Single changes to a nanobody modelled against a YgiT-type zinc finger protein

The target was a YgiT-type zinc finger protein from the Rhizobium/Agrobacterium group.

Target sequence: MDLTDKAESKCVVVDCGICGSPGAMESIETDNFTYGSGDDSVVLSVLVPVVSCSVCEEAYTGEAAEIIRDAAVRQHLASL

Starting nanobody, numbered sequentially along the chain: QVQLVESGGGLVRTGGSLRLSCAASGSDSSIILAKWYRQAPGLQREWIATILIDGYIEYASSVEGRFTGSRENEETVYLYLNNLEPEDTAVYYCEVLILGTNRYYWGQGTQVTVSS

Predicted complex (target, then binder):
Amino acid sequence: MDLTDKAESKCVVVDCGICGSPGAMESIETDNFTYGSGDDSVVLSVLVPVVSCSVCEEAYTGEAAEIIRDAAVRQHLASL
Amino acid sequence: QVQLVESGGGLVRTGGSLRLSCAASGSDSSIILAKWYRQAPGLQREWIATILIDGYIEYASSVEGRFTGSRENEETVYLYLNNLEPEDTAVYYCEVLILGTNRYYWGQGTQVTVSS
Repeated sequence: MDLTDKAESKCVVVDCGICGSPGAMESIETDNFTYGSGDDSVVLSVLVPVVSCSVCEEAYTGEAAEIIRDAAVRQHLASL
Repeated sequence: QVQLVESGGGLVRTGGSLRLSCAASGSDSSIILAKWYRQAPGLQREWIATILIDGYIEYASSVEGRFTGSRENEETVYLYLNNLEPEDTAVYYCEVLILGTNRYYWGQGTQVTVSS
């Protein structure tokens, strides 16, 4: 049973896409990224699924995170 | 073994309102993204709205201002259809991405019929 199911993020076991370990975890985490360049750049924050693997010690995001980041950019541009 | 169920459709008069529901079933099913589409007979499927994990929602211009999405909880999202017109008649579908599955799920759709 997932003991982190209250106010914290939910975790689900997945296969690691980097090393193939069957015990990686996917959870929702805050991701901060820079949009733009130079003095006009901004840092945007999103909630995205992140896979973290304790075997290879890598963490990564996939297609869903790209969709979410793209939406955050559109929201930012609409607010200007 | 996630199942996705759309519901809430029905017959309504012009100007009426409906609330559509999209619910994922299965242990620990968390919706990451939910997209609403509709398809009328003989037409292409039309994107209507996208609901993100944080509650932010994007709408197609054809429905903006009349339709409102919301996230009830991790497993359920809604689409409120207001000021309905006969042209809104269609089968409404929800497509969702579920945490940990790396795939999208579709339901069978729910029919909305708007009479004049």

All structures and changes in binding described here were predicted by computation, and none was measured.

The first mutant changed aspartate 28 to methionine in CDR1, where the aspartate lay against the target's Lys10. Computed binding was essentially unchanged, and the starting design remained the incumbent, the best design so far. Met28 formed a backbone hydrogen bond to Lys10, an interaction that needs no particular side chain.

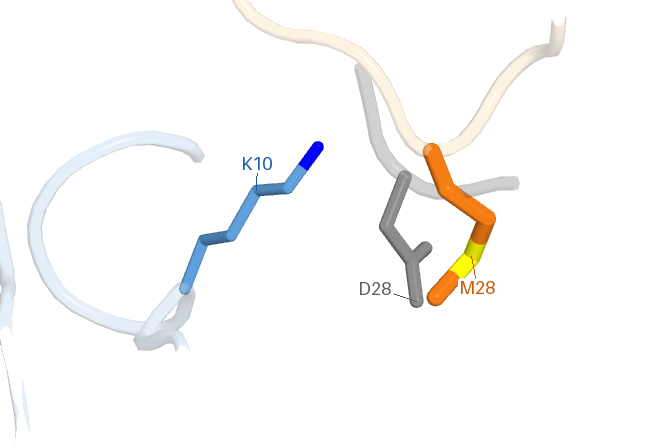
Aspartate 28 to methionine beside the target's Lys10, with the old side chain in gray, the new one in orange and target residues in blue. These views use one predicted model apiece and draw its polar contacts as dashes; some don't hold up in repeat predictions, and the text doesn't count them.

In CDR2, aspartate 54 to threonine replaced a residue that only grazed the target's Leu47. This mutant scored below the incumbent. Thr54 brushed the target's Leu47 and Ile68, while the binder's Tyr56 gained contact with target Ala71 and its Leu33 lost contact with Ile68. The branched side chain may have shifted neighboring packing.

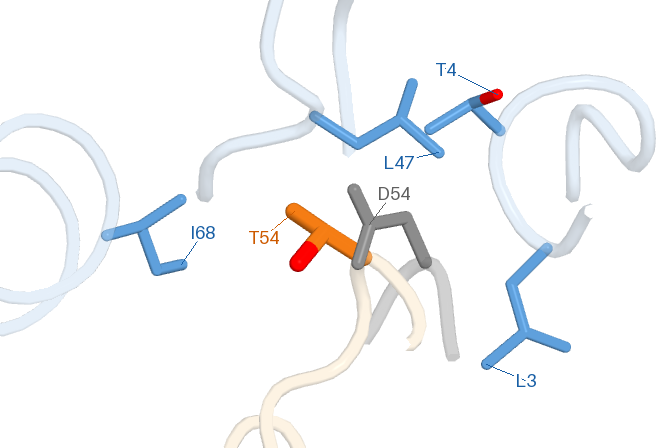
Aspartate 54 to threonine, with the target's Leu3, Thr4, Leu47 and Ile68.

Tyrosine 104 to tryptophan altered a CDR3 residue that made marginal contact with the target's Ile67. Computed binding went up, and the mutant became the incumbent. Trp104 packed against Ile67 and hydrogen-bonded to the target's Glu63, and the binder's Leu52 came to rest on target Ala71. The larger indole ring probably suited this helix because it offers both a broad nonpolar face and a hydrogen-bond donor.

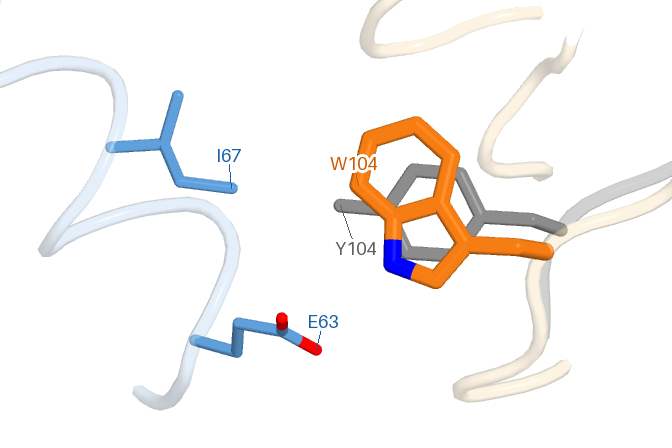
Tyrosine 104 to tryptophan, with the target's Glu63 and Ile67.

Glycine 100 to glutamate added a side chain to a CDR3 position whose backbone hydrogen-bonded to the target's Glu26. The calculation strongly disfavored it. Glu100 formed a salt bridge with the target's Lys10 and touched Val12, but the backbone bond was gone. That loss, perhaps compounded by placing a negative charge near Glu26, apparently outweighed the new contacts.

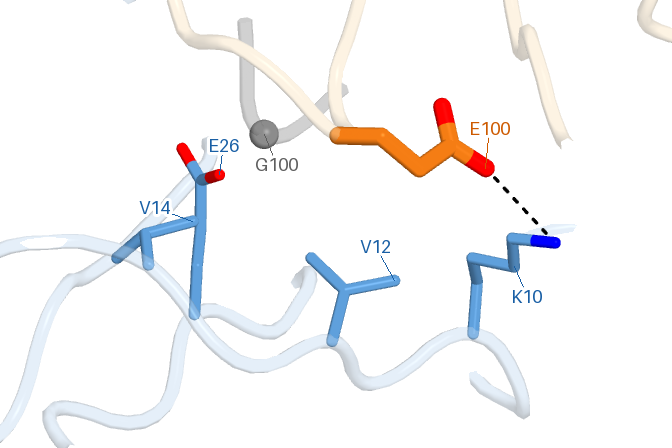
Glycine 100 to glutamate, with the target's Lys10, Val12, Val14 and Glu26.

Glutamate 58 to arginine reversed the charge of a CDR2 residue that rested on the target's Ala71 and formed a salt bridge with its Arg74. The mutant scored far below the incumbent. No reliable binding pose was found, plausibly because an attraction to Arg74 had become a repulsion.

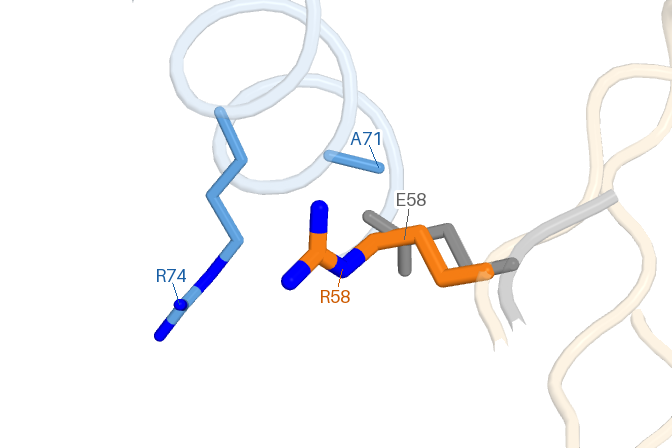
Glutamate 58 to arginine, with the target's Ala71 and Arg74.

Glutamate 58 to aspartate shortened the same side chain while keeping its charge. Computed binding went down, though less steeply than with arginine. Asp58 retained the salt bridge to the target's Arg74 but no longer packed against Ala71, suggesting that length mattered as well as charge.

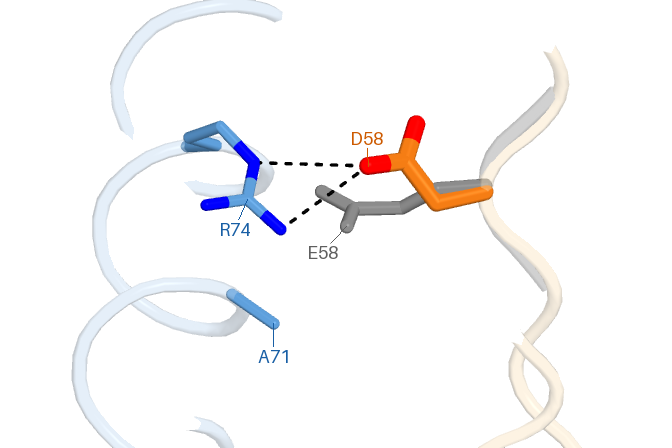
Glutamate 58 to aspartate, with the target's Ala71 and Arg74.

Threonine 101 to glycine removed a CDR3 side chain at the fringe of the target's Glu26. The calculation registered no clear difference, and the threonine was kept. Gly101 stayed in faint contact with Glu26, and the binder's Leu99 picked up target Ile28. The threonine side chain seemed to contribute little.

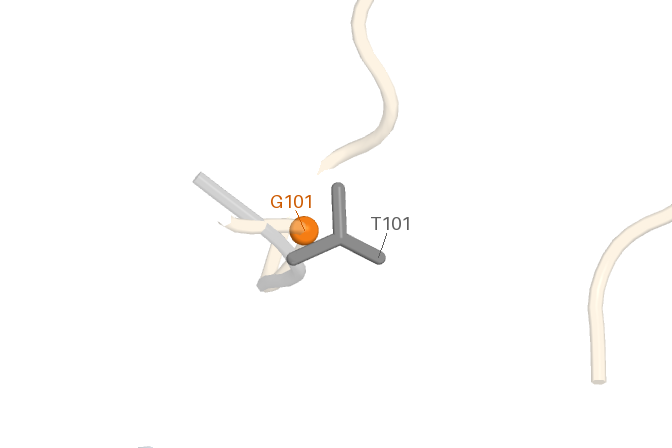
Threonine 101 to glycine, with no target residue close enough to be drawn.

Glutamate 58 to leucine put a nonpolar residue at the position facing the target's Ala71 and Arg74. This change was computed to be highly unfavorable. As with arginine, the complex could not be modelled with confidence. Since only the acidic residues gave a credible pose, the salt bridge probably anchored this side of the interface.

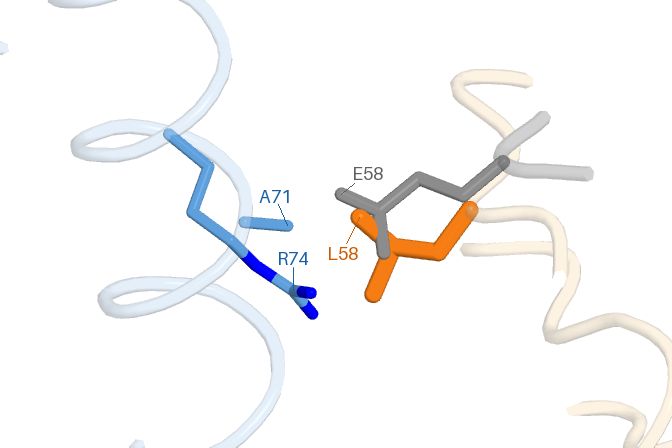
Glutamate 58 to leucine, with the target's Ala71 and Arg74.

Aspartate 28 to glutamine neutralized a residue that, in the incumbent, only skimmed the target's Lys10. The mutant scored level with the incumbent and was set aside. Gln28 had no persistent contact with the target, so the acid here appeared dispensable.

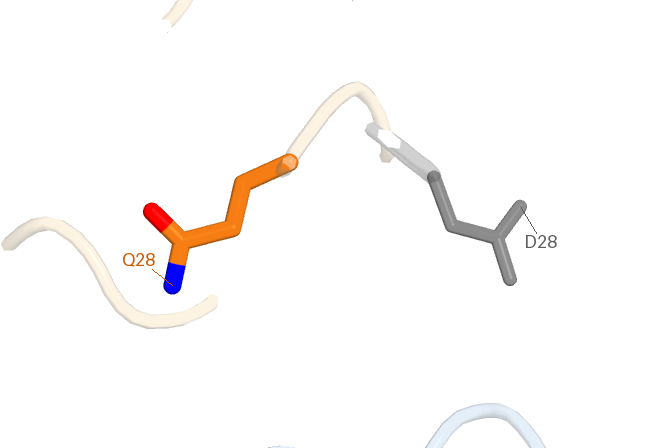
Aspartate 28 to glutamine, with the old binder laid onto the new pose and no target residue close enough to be drawn.

Leucine 33 to isoleucine reshaped a CDR1 side chain seated on the target's Ala64, Ile67 and Ile68. The calculation favored this change, and it was carried forward alongside Trp104. Ile33 touched the same residues. Elsewhere the binder's Asp28 settled against target Lys10 with a backbone hydrogen bond, while its Leu52 drew away from Ala71. Branching nearer the backbone may have improved the fit to this nonpolar patch, although the contacts alone did not establish the cause.

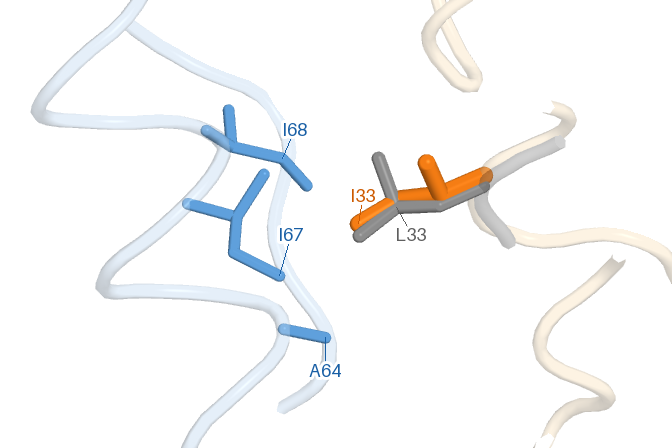
Leucine 33 to isoleucine, with the target's Ala64, Ile67 and Ile68.

Leucine 99 to histidine changed a CDR3 residue that lay among the target's Lys10, Val12, Glu26 and Pro49. Computed binding fell. His99 hydrogen-bonded to Glu26, including its backbone, and exchanged Pro49 for target Ile28, while the binder's Asp28 lost its hold on Lys10. The new bonds may not have repaid the cost of burying a polar ring in a partly nonpolar site.

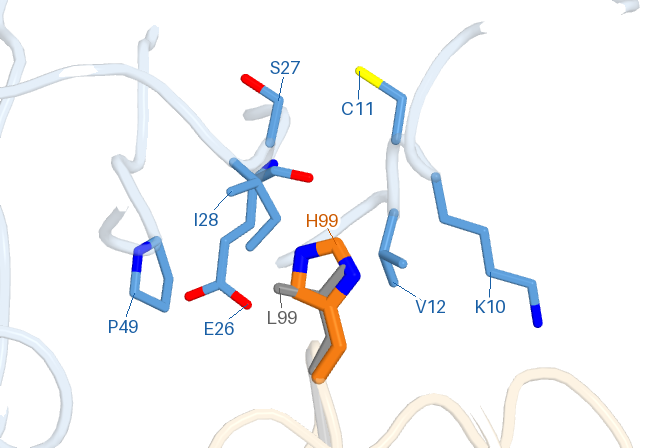
Leucine 99 to histidine, with target residues including Lys10, Val12, Glu26, Ile28 and Pro49.

Aspartate 28 to glutamate lengthened the residue that now packed against the target's Lys10 and bonded to it through the backbone. Computed binding held steady, and the incumbent stood. Glu28 replaced those contacts with a salt bridge to Lys10. As with methionine and glutamine, the side chain at this position seemed to matter little.

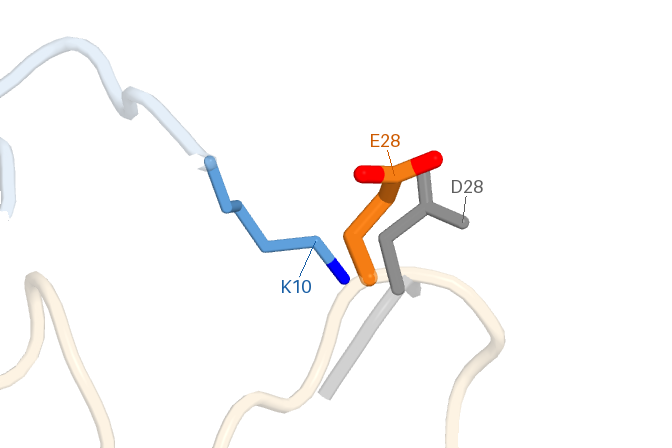
Aspartate 28 to glutamate, with the target's Lys10.

Glycine 100 to valine placed an uncharged side chain where the backbone bonded to the target's Glu26. The change was computed to be unfavorable. Val100 touched target Val12 but lost that bond. The binder also gave up Asp28's hydrogen bond to Lys10, Ile32's contact with Ile28 and Ile33's contact with Ile68. Because both valine and glutamate broke the bond to Glu26, the loop probably depended on glycine's small size or conformational freedom.

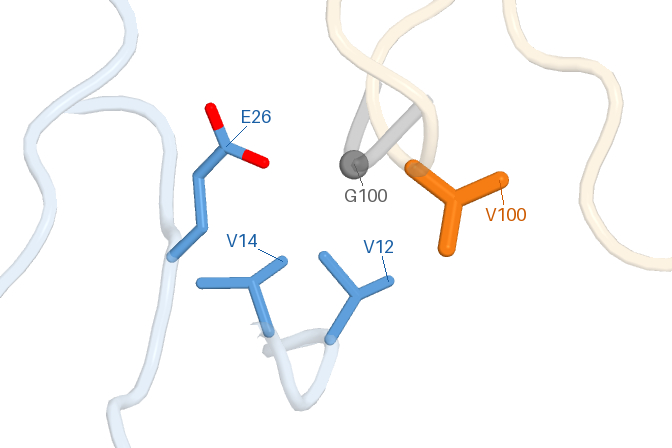
Glycine 100 to valine, with the target's Val12, Val14 and Glu26.

Serine 29 to glutamate altered a CDR1 residue in glancing contact with the target's Lys10. The calculation was indifferent to it, and the serine stayed. Glu29 found no stable partner, and the binder's Ile33 slipped off target Ile68. An acid merely near the lysine apparently added nothing.

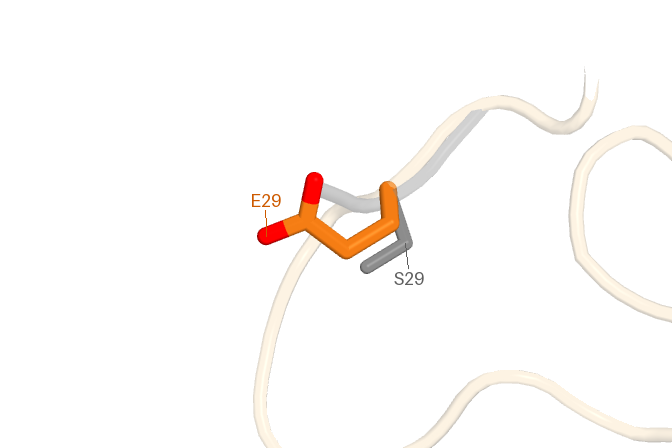
Serine 29 to glutamate, with no target residue close enough to be drawn.

Leucine 97 to tryptophan enlarged a CDR3 residue resting on the target's Ala64. The mutant scored above the incumbent and replaced it, retaining Ile33 and Trp104. Trp97 covered the target's Glu63 as well as Ala64. The small alanine likely left room for a broad ring to bury more of the helix surface.

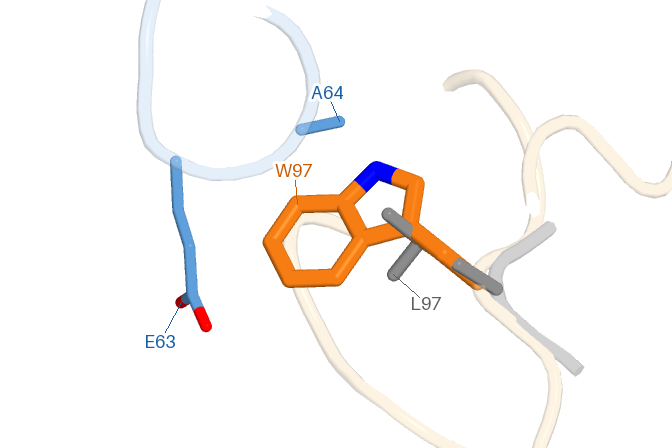
Leucine 97 to tryptophan, with the target's Glu63 and Ala64.

Leucine 52 to methionine changed a CDR2 residue that loosely approached the target's Ile68 and Ala71. Computed binding hardly moved, so the change was not adopted. Met52 packed against target Ile67 and Ala71, and the binder's Tyr56 also reached Ala71. Why the added packing brought no predicted gain was unclear.

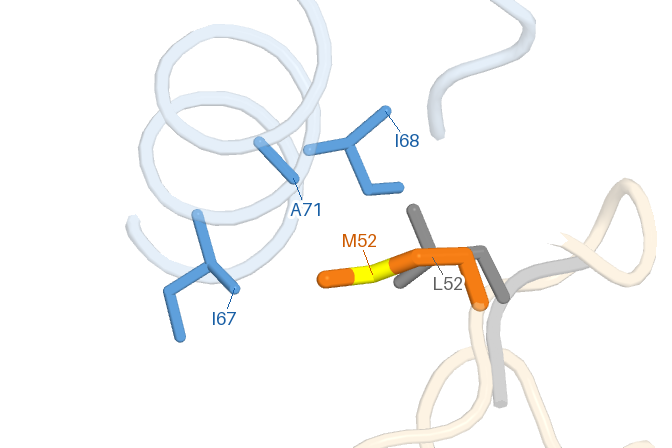
Leucine 52 to methionine, with the target's Ile67, Ile68 and Ala71.

Aspartate 54 to asparagine removed the charge from the residue bordering the target's Leu47. It scored on a par with the incumbent, which was retained. Asn54 made no lasting target contact. This suggested that the earlier penalty for threonine arose from its shape more than from the loss of charge.

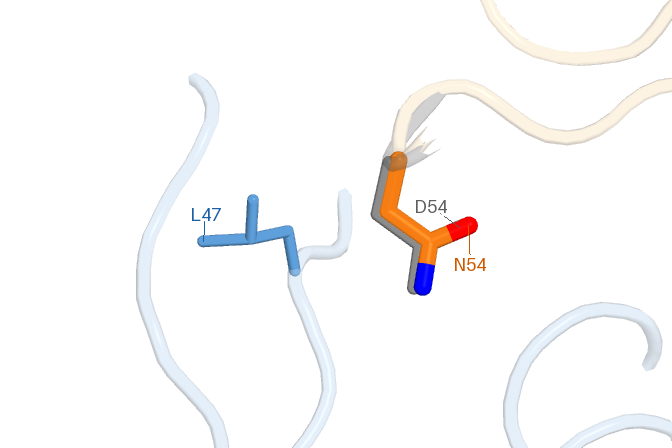
Aspartate 54 to asparagine, with the target's Leu47.

Threonine 101 to histidine introduced a ring at the position lightly touching the target's Glu26. The change was computed to be neutral and was not kept. His101 did not engage the target consistently, and the binder's Asp28 lost its backbone bond to Lys10. Together with the glycine result, this pointed to a tolerant, peripheral position.

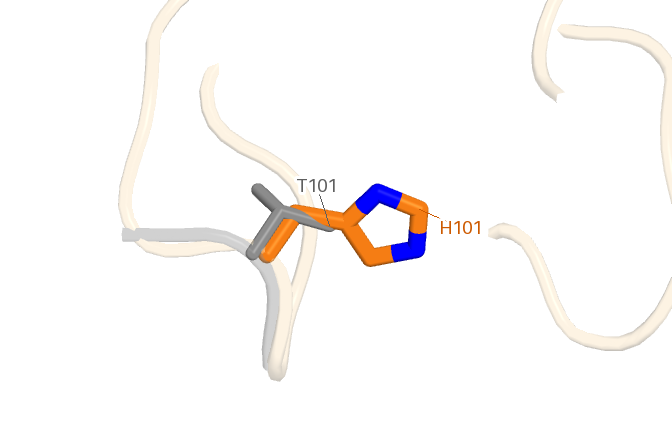
Threonine 101 to histidine, with no target residue close enough to be drawn.

The best design combined leucine 33 to isoleucine, leucine 97 to tryptophan and tyrosine 104 to tryptophan. It scored far above the starting nanobody, and its interface was predicted with confidence.

Final sequence: QVQLVESGGGLVRTGGSLRLSCAASGSDSSIIIAKWYRQAPGLQREWIATILIDGYIEYASSVEGRFTGSRENEETVYLYLNNLEPEDTAVYYCEVWILGTNRWYWGQGTQVTVSS

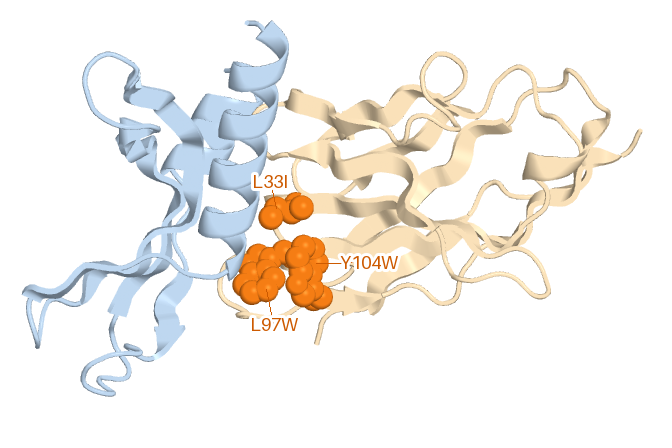
The final complex, with the target in pale blue, the binder in pale orange and side chains that differ from the start as orange spheres.

Against this target, the predictions favored nonpolar coverage of the helix bearing Glu63, Ala64, Ile67 and Ile68. On the binder, that meant branched Ile33 and large aromatics at positions 97 and 104, with Trp104 also donating a hydrogen bond to Glu63. They favored an acid at binder position 58 to meet the target's Arg74, preferably glutamate. Along the target's strands, they favored the binder's nonpolar Leu99 against Val12, Glu26 and Pro49, and Gly100 with its backbone bond to Glu26. The binder's Ile32 and Ile53 covered target Ile28, Leu47 and Pro49 between them, and its Tyr56 met Gln75, but these positions were not varied.

The calculation disfavored a basic or nonpolar residue at binder position 58, either side chain tried at 100, histidine at 99 and threonine at 54. The changes tried at 28, 29, 52 and 101 made little predicted difference. New salt bridges to the target's Lys10 brought no computed gain, and extra polar contacts did not help where they came at the expense of existing packing or a backbone hydrogen bond.